The starting design was a helical minibinder of 82 residues, modelled lying across the β-strands of a gp53-like domain-containing protein from Escherichia. Every structure and binding effect described here was computed, and none was measured.

Target sequence: MSSFLSGSTASAFWYKLPCGMVVMGGNASGITSGTAGNAVFFPIPFPNACSSVVVTLVSNGLYADTVSFNTYIPGTDRFNVYTNTSGTYTIYYLAVGS

Starting design: SEEERFLMKALRLMFKFMRVRSPKEEREAMEEMDRLLDEALEIGNPLLAKIFYHMMMIAGGREMRREIEERFRRFRERWRRR

Co-folded model of the target and the binder:
């Protein structure tokens, strides 16, 4: 079976390691404030679980805002990201799991 | 595998960048980044290079992002000439 061991799209990538670890990441745009949060879907679902996600603001200059993000991982196919700072942001994310 | 070892080194370096507290630590982290870029070029897998770029952009503070981008710009030029 072709297993999709690794691949990418314009905005995301995934890499399955022989040990079973999966590393995924990419960009997500349209991230905004509010208690509803922002769903960011992985390019492929983790087979078992997403263990950790880190995010950071995409900045294009010296005047980049200081913006805090919080994350929550409700399942295997996405994470939610939250901020209290009003605006519309693009983030880099990196997720690891198995 | 060589690719797995590369990704583990890259992940470790990402956390090192997040913990940088001094110019000395910054220089050490940048030197390791240079060595890993050489490894990525030798391995020749463009997906690993893309993943490494992403890891470094996540890890960089605003001060280091410009230097990280310049190194990847030079890396992409070396890649193209291969």
């Amino acid at each position: 079976m072709s297993s999709f061991l690794s691949g990418s799209t314009a905005s995301a990538f995934w890499y399955k390691l022989p040990c079973g670890m999966v590393v995924m990441g990419g960009n997500a745009s349209g991230i905004t404030s509010g208690t509803a949060g922002n769903a960011v879907f992985f390019p492929i679902p983790f087979p078992n679980a997403c263990s950790s996600v880190v995010v950071t603001l995409v900045s294009n200059g010296l005047y980049a805002d200081t913006v805090s993000f919080n994350t929550y991982i409700p399942g295997t196919d996405r994470f939610n990201v939250y901020t209290n700072t009003s605006g519309t942001y693009t983030i880099y994310y990196l997720a690891v799991g198995s | 595998s060589e690719e797995e070892r590369f990704l583990m080194k890259a992940l470790r370096l990402m956390f090192k960048f997040m913990r940088v507290r001094s110019p000395k630590e910054e220089r050490e982290a940048m030197e390791e980044m240079d060595r890993l870029l050489d490894e990525a070029l030798e391995i020749g897998n463009p997906l690993l290079a893309k993943i490494f770029y992403h890891m470094m952009m996540i890890a960089g503070g605003r001060e280091m992002r410009r230097e990280i981008e310049e190194r990847f710009r030079r890396f992409r030029e070396r890649w193209r000439r291969r």

From the binder's first helix, E3 hydrogen-bonded to target Y15, while E4, L7 and M14 rested against target Y15, L17, C19 and L94. The third helix, from L47 to I58, covered a largely nonpolar surface that included target F13, Y15, Y92 and L94, with K50 and H54 bonding to the target's backbone. R65, on the fourth helix, reached target T56 and L57. Each step mutated the parent sequence, meaning the best design up to that point, and was compared with it.

The first step combined M14->V and I58->N, and the variant scored below the parent sequence. M14 had touched target L94, and I58 had nestled among target V54, T56, Y92, Y93 and L94. The variant could not be placed reliably. Valine has less reach than methionine and asparagine is polar, so either could have weakened this hydrophobic cluster.

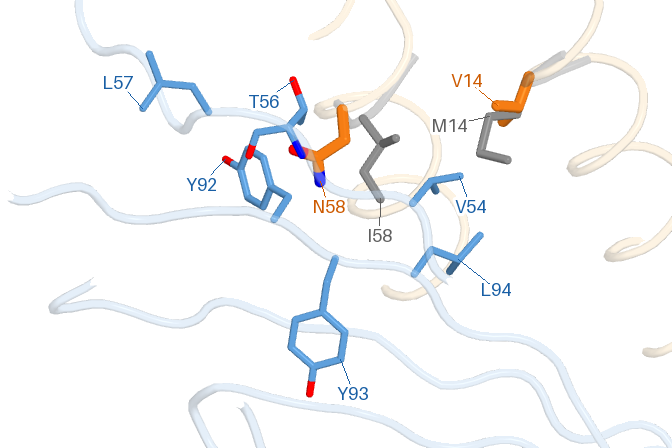
I58->N and M14->V near target V54, T56, Y92 and L94, with the variant laid onto the earlier pose (old side chains gray, new ones orange, target residues blue). Here and below, any dashes link polar atoms that lie close in one sampled model; the discussion ignores those that don't recur across predictions.

With L47->Q and M57->V, predicted affinity was lower. The leucine had lain against target S6, G7 and Y15, and the methionine against target Y92. No dependable binding mode emerged, perhaps because an amide covers that surface poorly, or because a short, branched valine falls short of the tyrosine ring.

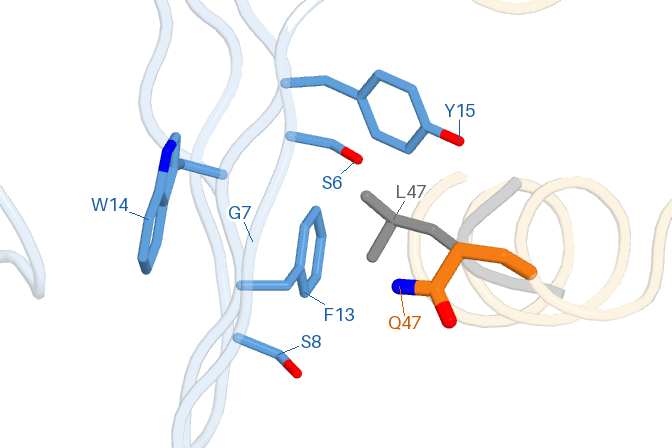
L47->Q beside target S6, G7 and Y15.

Next came M8->F and K50->R, which came out ahead in the prediction. M8 had only grazed target M21, whereas the phenylalanine settled against both L17 and M21. K50 had touched target S8 and bonded to the backbone of T9; arginine, with more hydrogen-bond donors, bonded to S8 and the backbone of both T9 and A10. Either gain could have mattered, and both mutations were carried forward.

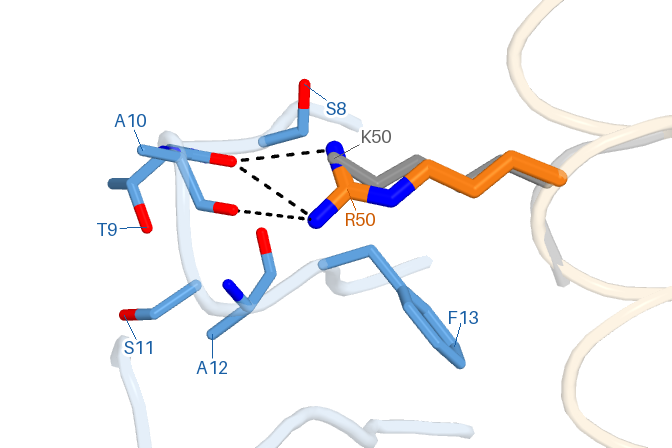
K50->R alongside target S8, T9 and A10.

F8->M together with R62->G left predicted affinity about the same, and neither was kept. The restored methionine made no lasting contact with the target. Glycine gave up the arginine's salt bridge to target D65 and merely brushed target L62. That these losses cost so little hints that R50 mattered more than F8 in the previous step, although the glycine could have masked a loss.

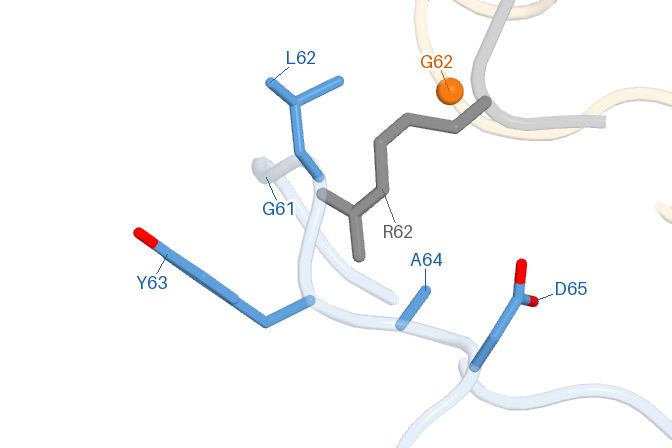
R62->G near target L62 and D65.

The pair E3->R and E4->S scored far below the parent sequence. E3 had hydrogen-bonded to target Y15, and E4 had leaned on target L17 and P18. The variant's position on the target was uncertain. Arginine cannot accept a hydrogen bond as a carboxylate does and serine offers little packing surface, so this end of the helix may have lost its hold.

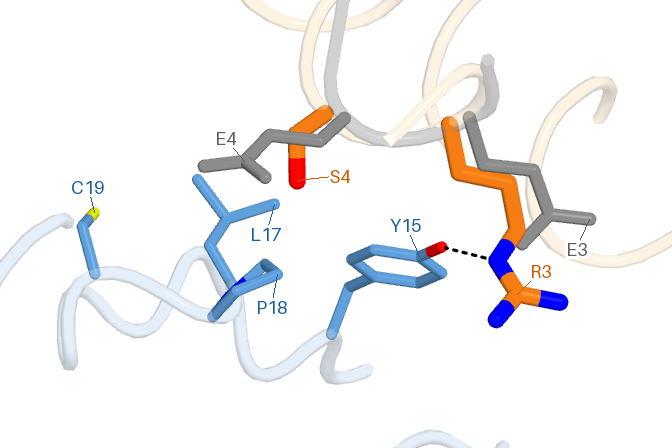
E3->R and E4->S by target Y15, L17 and P18.

Predicted affinity was much lower with F8->E and L48->K. The original residues had covered target L17 and M21, and target Y15, respectively, and no convincing complex formed without them. Since methionine had been tolerated at binder position 8, the likelier problem was the placing of charges against nonpolar surface, rather than loss of the ring itself.

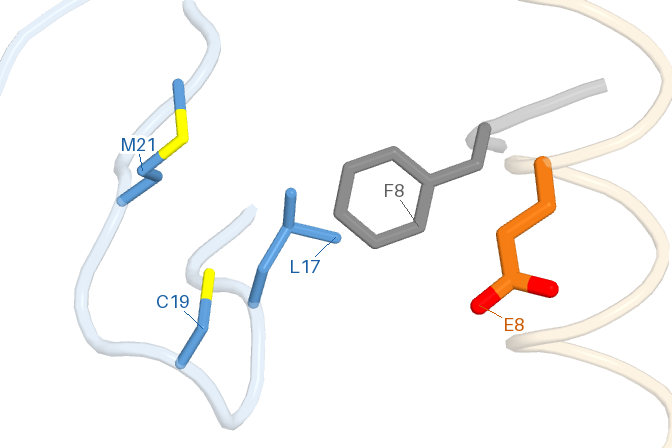
F8->E facing target L17, C19 and M21.

E4->S was then paired with I58->Q, and the variant came out far behind in the prediction, with no trustworthy placement. The serine shortened the side chain that had met target L17 and P18, while the glutamine brought an amide among target V54, Y92, Y93 and L94. As with asparagine earlier, burying a polar group there was plausibly costly, though neither amide was tested alone.

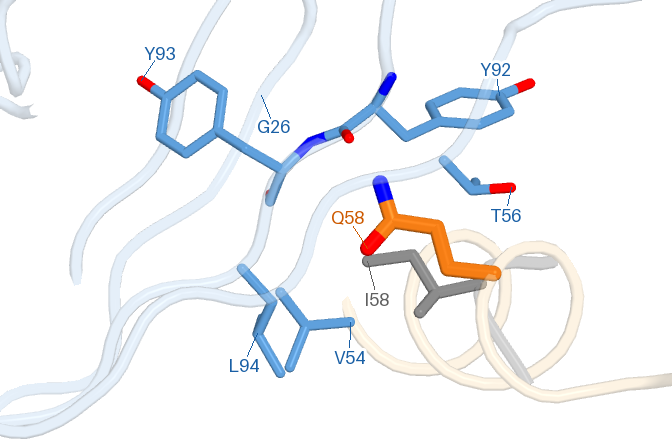
I58->Q among target V54, Y92, Y93 and L94, with the variant superimposed on the earlier pose.

A variant carrying E3->I and L47->T scored well below the parent sequence. Isoleucine could not keep the glutamate's hydrogen bond to target Y15. Threonine, shorter and more polar than leucine, probably covered target S6 and G7 less well. The model found no settled arrangement, leaving the share of each mutation unknown.

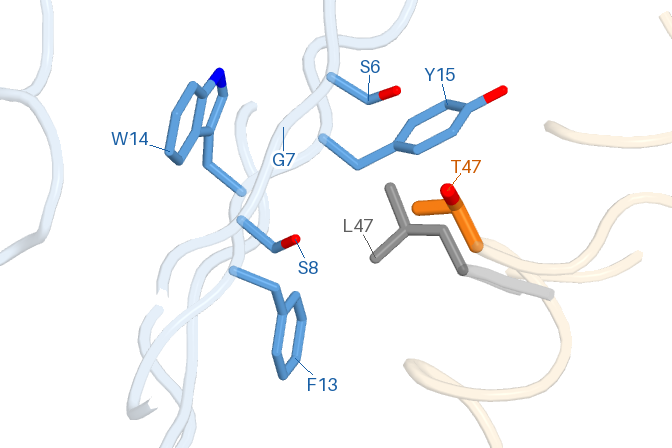
L47->T next to target S6, G7 and Y15.

The step that introduced L11->R and L47->W gave a far lower predicted affinity. Binder L11 had been only in glancing contact with target L94, but arginine would bring a charge close to that hydrophobic residue. Tryptophan may have been too bulky where leucine lay close against target S6 and G7. Both explanations are inferences, as the variant's docking was unresolved.

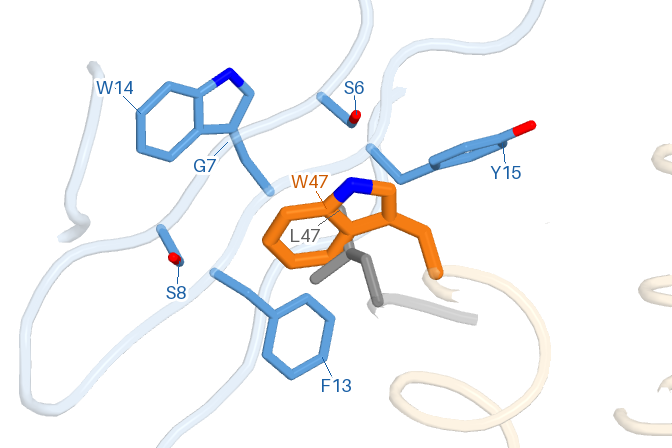
L47->W over target S6, G7 and Y15.

M14->T with R50->A came out far behind in the prediction. Alanine had no means of making the arginine's hydrogen bonds to target S8, T9 and A10, and threonine put a short, polar side chain where methionine had reached target L94. The two proteins no longer adopted a well-defined arrangement, consistent with a need for length at one or both positions.

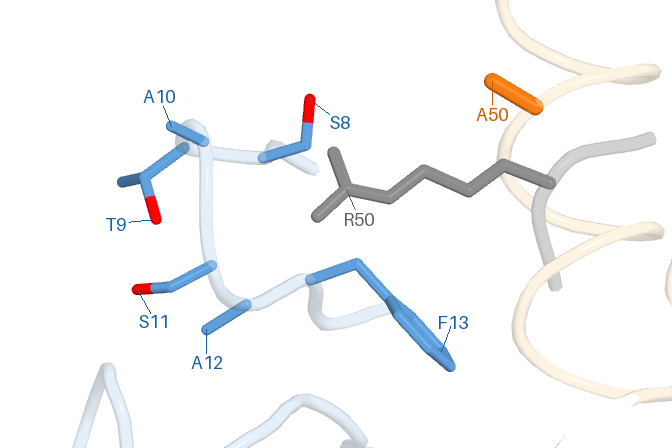
R50->A opposite target S8, T9 and A10.

When L7->H and I51->R were made together, the design scored far below the parent sequence. L7 had rested on target Y15, and I51 on both F13 and Y15. Aliphatic side chains suit such aromatic surfaces, and covering them with a polar ring and a charged group would probably be unfavorable. No credible complex was predicted.

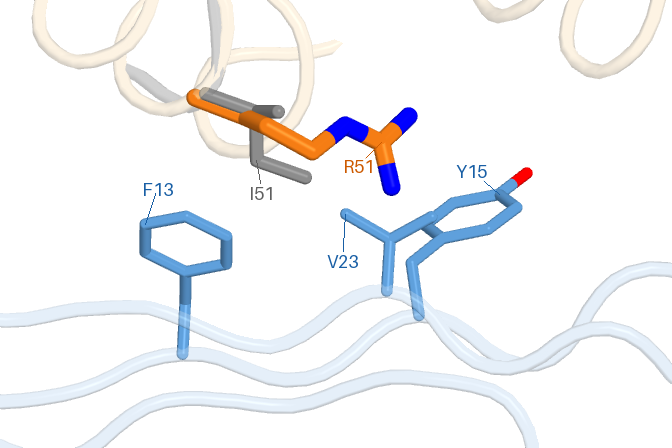
I51->R near target F13, Y15 and V23, with the variant overlaid on the earlier pose.

L47->F and R62->K also lowered predicted affinity sharply, leaving the binding mode undetermined. Lysine retained the charge that had paired with target D65, and even glycine had been tolerated at that position. Suspicion therefore falls on the phenylalanine, whose rigid ring may fit against target S6 and G7 less well than leucine.

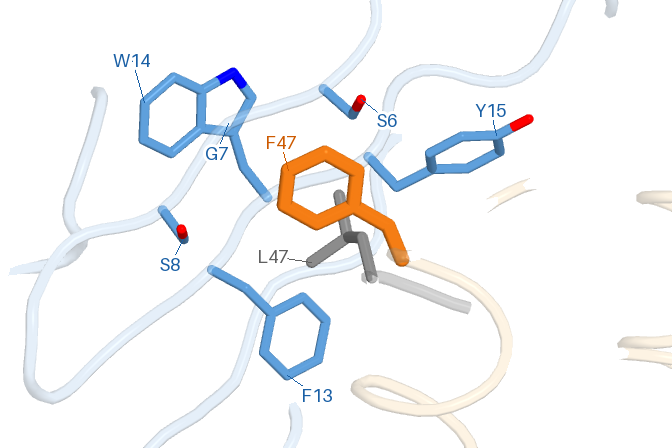
L47->F against target S6, G7 and Y15.

With S1->D and A59->G, the design scored above the parent sequence, and both mutations were retained. Neither original residue had a persistent contact with the target. Afterwards the aspartate just skimmed target P18, and the glycine still made no steady contact. The contacts do not explain this gain.

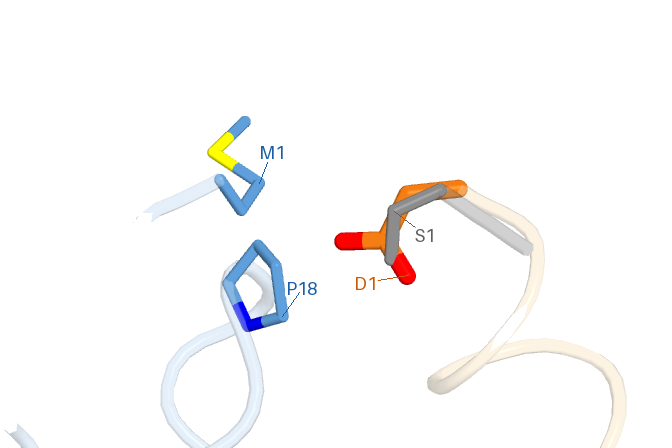
S1->D near target M1 and P18.

The following step, D1->I with E3->W, came out far behind in the prediction. It replaced the aspartate that had grazed target P18 and the glutamate that had bonded to target Y15, and the binder could no longer be positioned with confidence. Like arginine and isoleucine before it, tryptophan at position 3 lacked the carboxylate, which suggests that this hydrogen bond mattered.

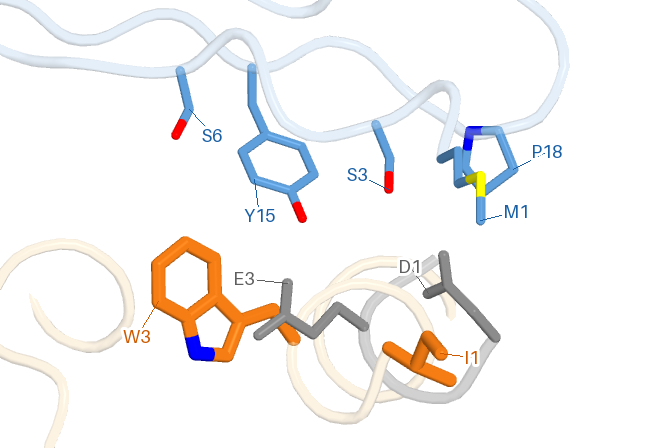
E3->W and D1->I beside target Y15 and P18.

For L11->I and H54->R, predicted affinity was far lower, and no reliable complex resulted. L11 had made only light contact with target M21 and L94. H54 had fitted among target F13, G26 and Y92 while bonding to the backbone of G26. A long, charged arginine probably could not reproduce that compact fit, though the isoleucine may have contributed too.

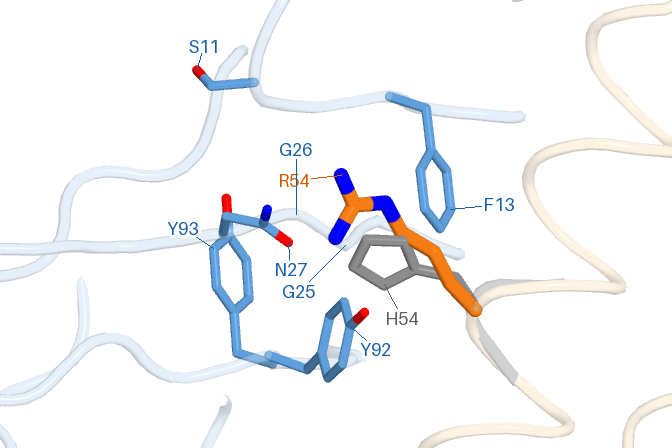
H54->R among target F13, G26 and Y92, with the variant placed on the earlier pose.

R62->L and R65->K scored level with the parent sequence and were not adopted. In the parent, R62 now lay against target Y63; the leucine met target S59 and A64 instead. R65 had bonded to the backbone of target L57, whereas the lysine touched S59 and bonded to its backbone. This edge of the interface apparently accepted alternative contacts of similar worth.

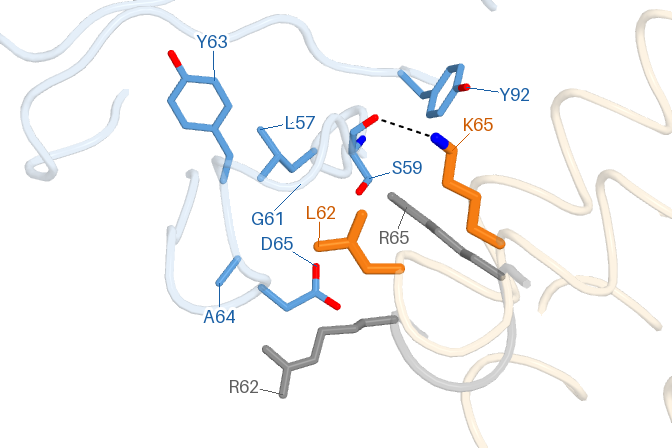
R62->L and R65->K near target L57, S59, Y63 and A64.

The combination of F8->L and L48->M came out behind in the prediction. Where phenylalanine had covered target L17 and M21, leucine only brushed L17. The methionine kept the contact with target Y15, but neighboring binder L47 lost touch with target S6 and G7. Given the earlier tolerance of methionine at position 8, this disturbance beside position 48 may have counted as much as the missing ring.

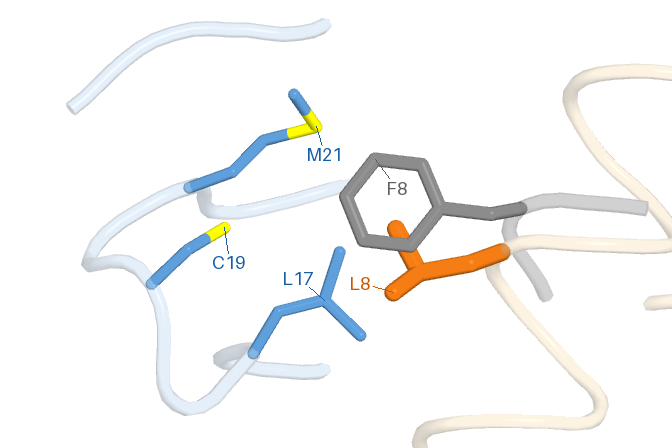
F8->L by target L17, C19 and M21.

Predicted affinity was higher with Y53->E and R62->L, and both entered the parent sequence. The tyrosine had scarcely reached target Y92, and the glutamate made no stable contact. Binder L62 rested on target A64 in place of the arginine's contact with Y63, and binder L7 gained contact with target L17. A slightly better seating of the binder is one possible reason. The leucine had brought no gain alongside R65->K, so it cannot be credited alone.

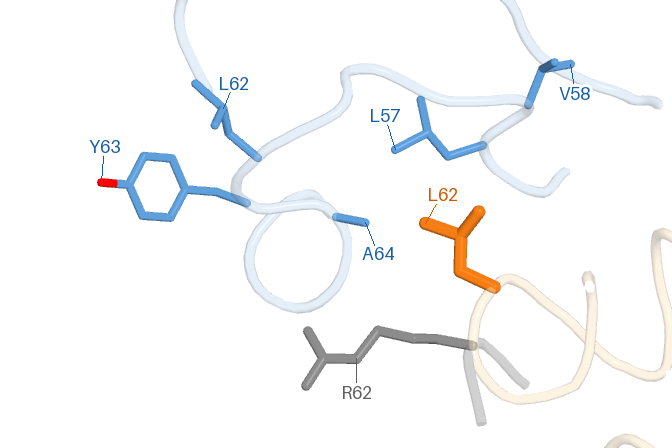
R62->L near target Y63 and A64.

H54->L with R65->T scored far below the parent sequence. Leucine still lay among target F13, G25, G26 and Y92, but lacked the histidine's hydrogen bonds to the backbone of G26 and Y93. Threonine lost the arginine's bond to the backbone of target L57 and its contact with Y92. Binder L7, F8 and L47 also lost contacts with target L17, C19 and S6, respectively. Filling the space was apparently not enough once the backbone hydrogen bonds were gone.

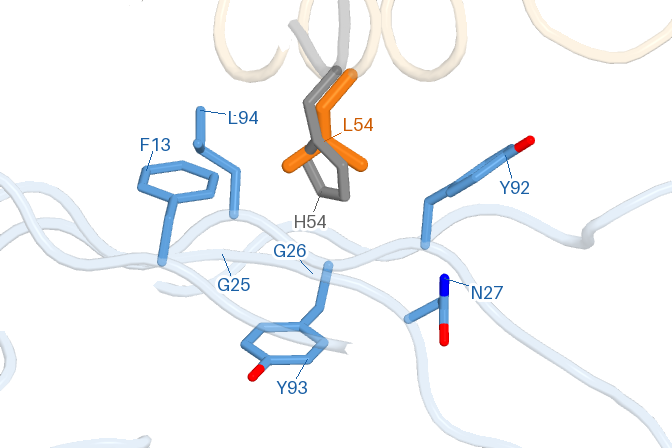
H54->L among target F13, G25, G26, Y92 and Y93.

The best design overall carried S1->D, M8->F, K50->R, Y53->E, A59->G and R62->L. It came out far ahead of the starting design in the prediction, and its interface was modelled with confidence.

Final design: DEEERFLFKALRLMFKFMRVRSPKEEREAMEEMDRLLDEALEIGNPLLARIFEHMMMIGGGLEMRREIEERFRRFRERWRRR

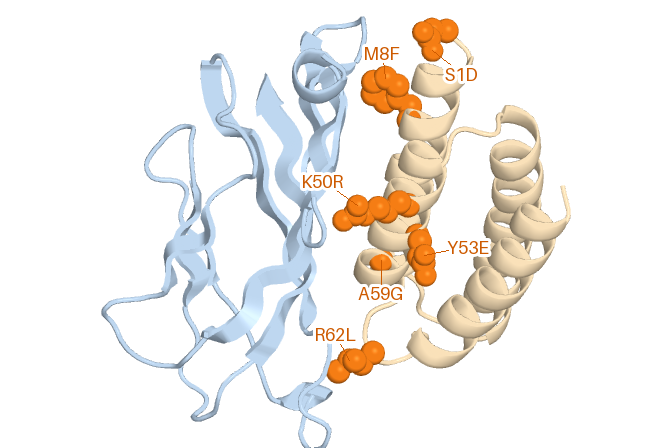
The whole final complex, with the target pale blue, the binder pale orange and the side chains that differ from the start shown as orange spheres.

The predictions favored a binder that covered this target's nonpolar strand surface and also hydrogen-bonded to its backbone, although paired mutations leave each individual preference tentative. Hydrophobic side chains at binder positions 7, 48 and 51 suited the region around target F13 and Y15, while M14, M55, M57 and I58 covered the region around Y92 and L94. Phenylalanine at position 8 gave the fullest contact with target L17 and M21, though methionine was tolerated. Position 47 favored leucine over both polar and aromatic replacements against target S6 and G7.

The favored polar contacts came from glutamate at position 3 for target Y15, arginine at 50 for the stretch from target S8 to A12, histidine at 54 for the backbone of target G26 and Y93, and a long hydrogen-bond donor at 65 for the backbone near target L57. Position 62 was more permissive. The predictions argued against charges or amides in the hydrophobic patches, large rings at position 47, short side chains at positions 4 and 14, and exchanging a hydrogen-bonding residue for one that could only fill space.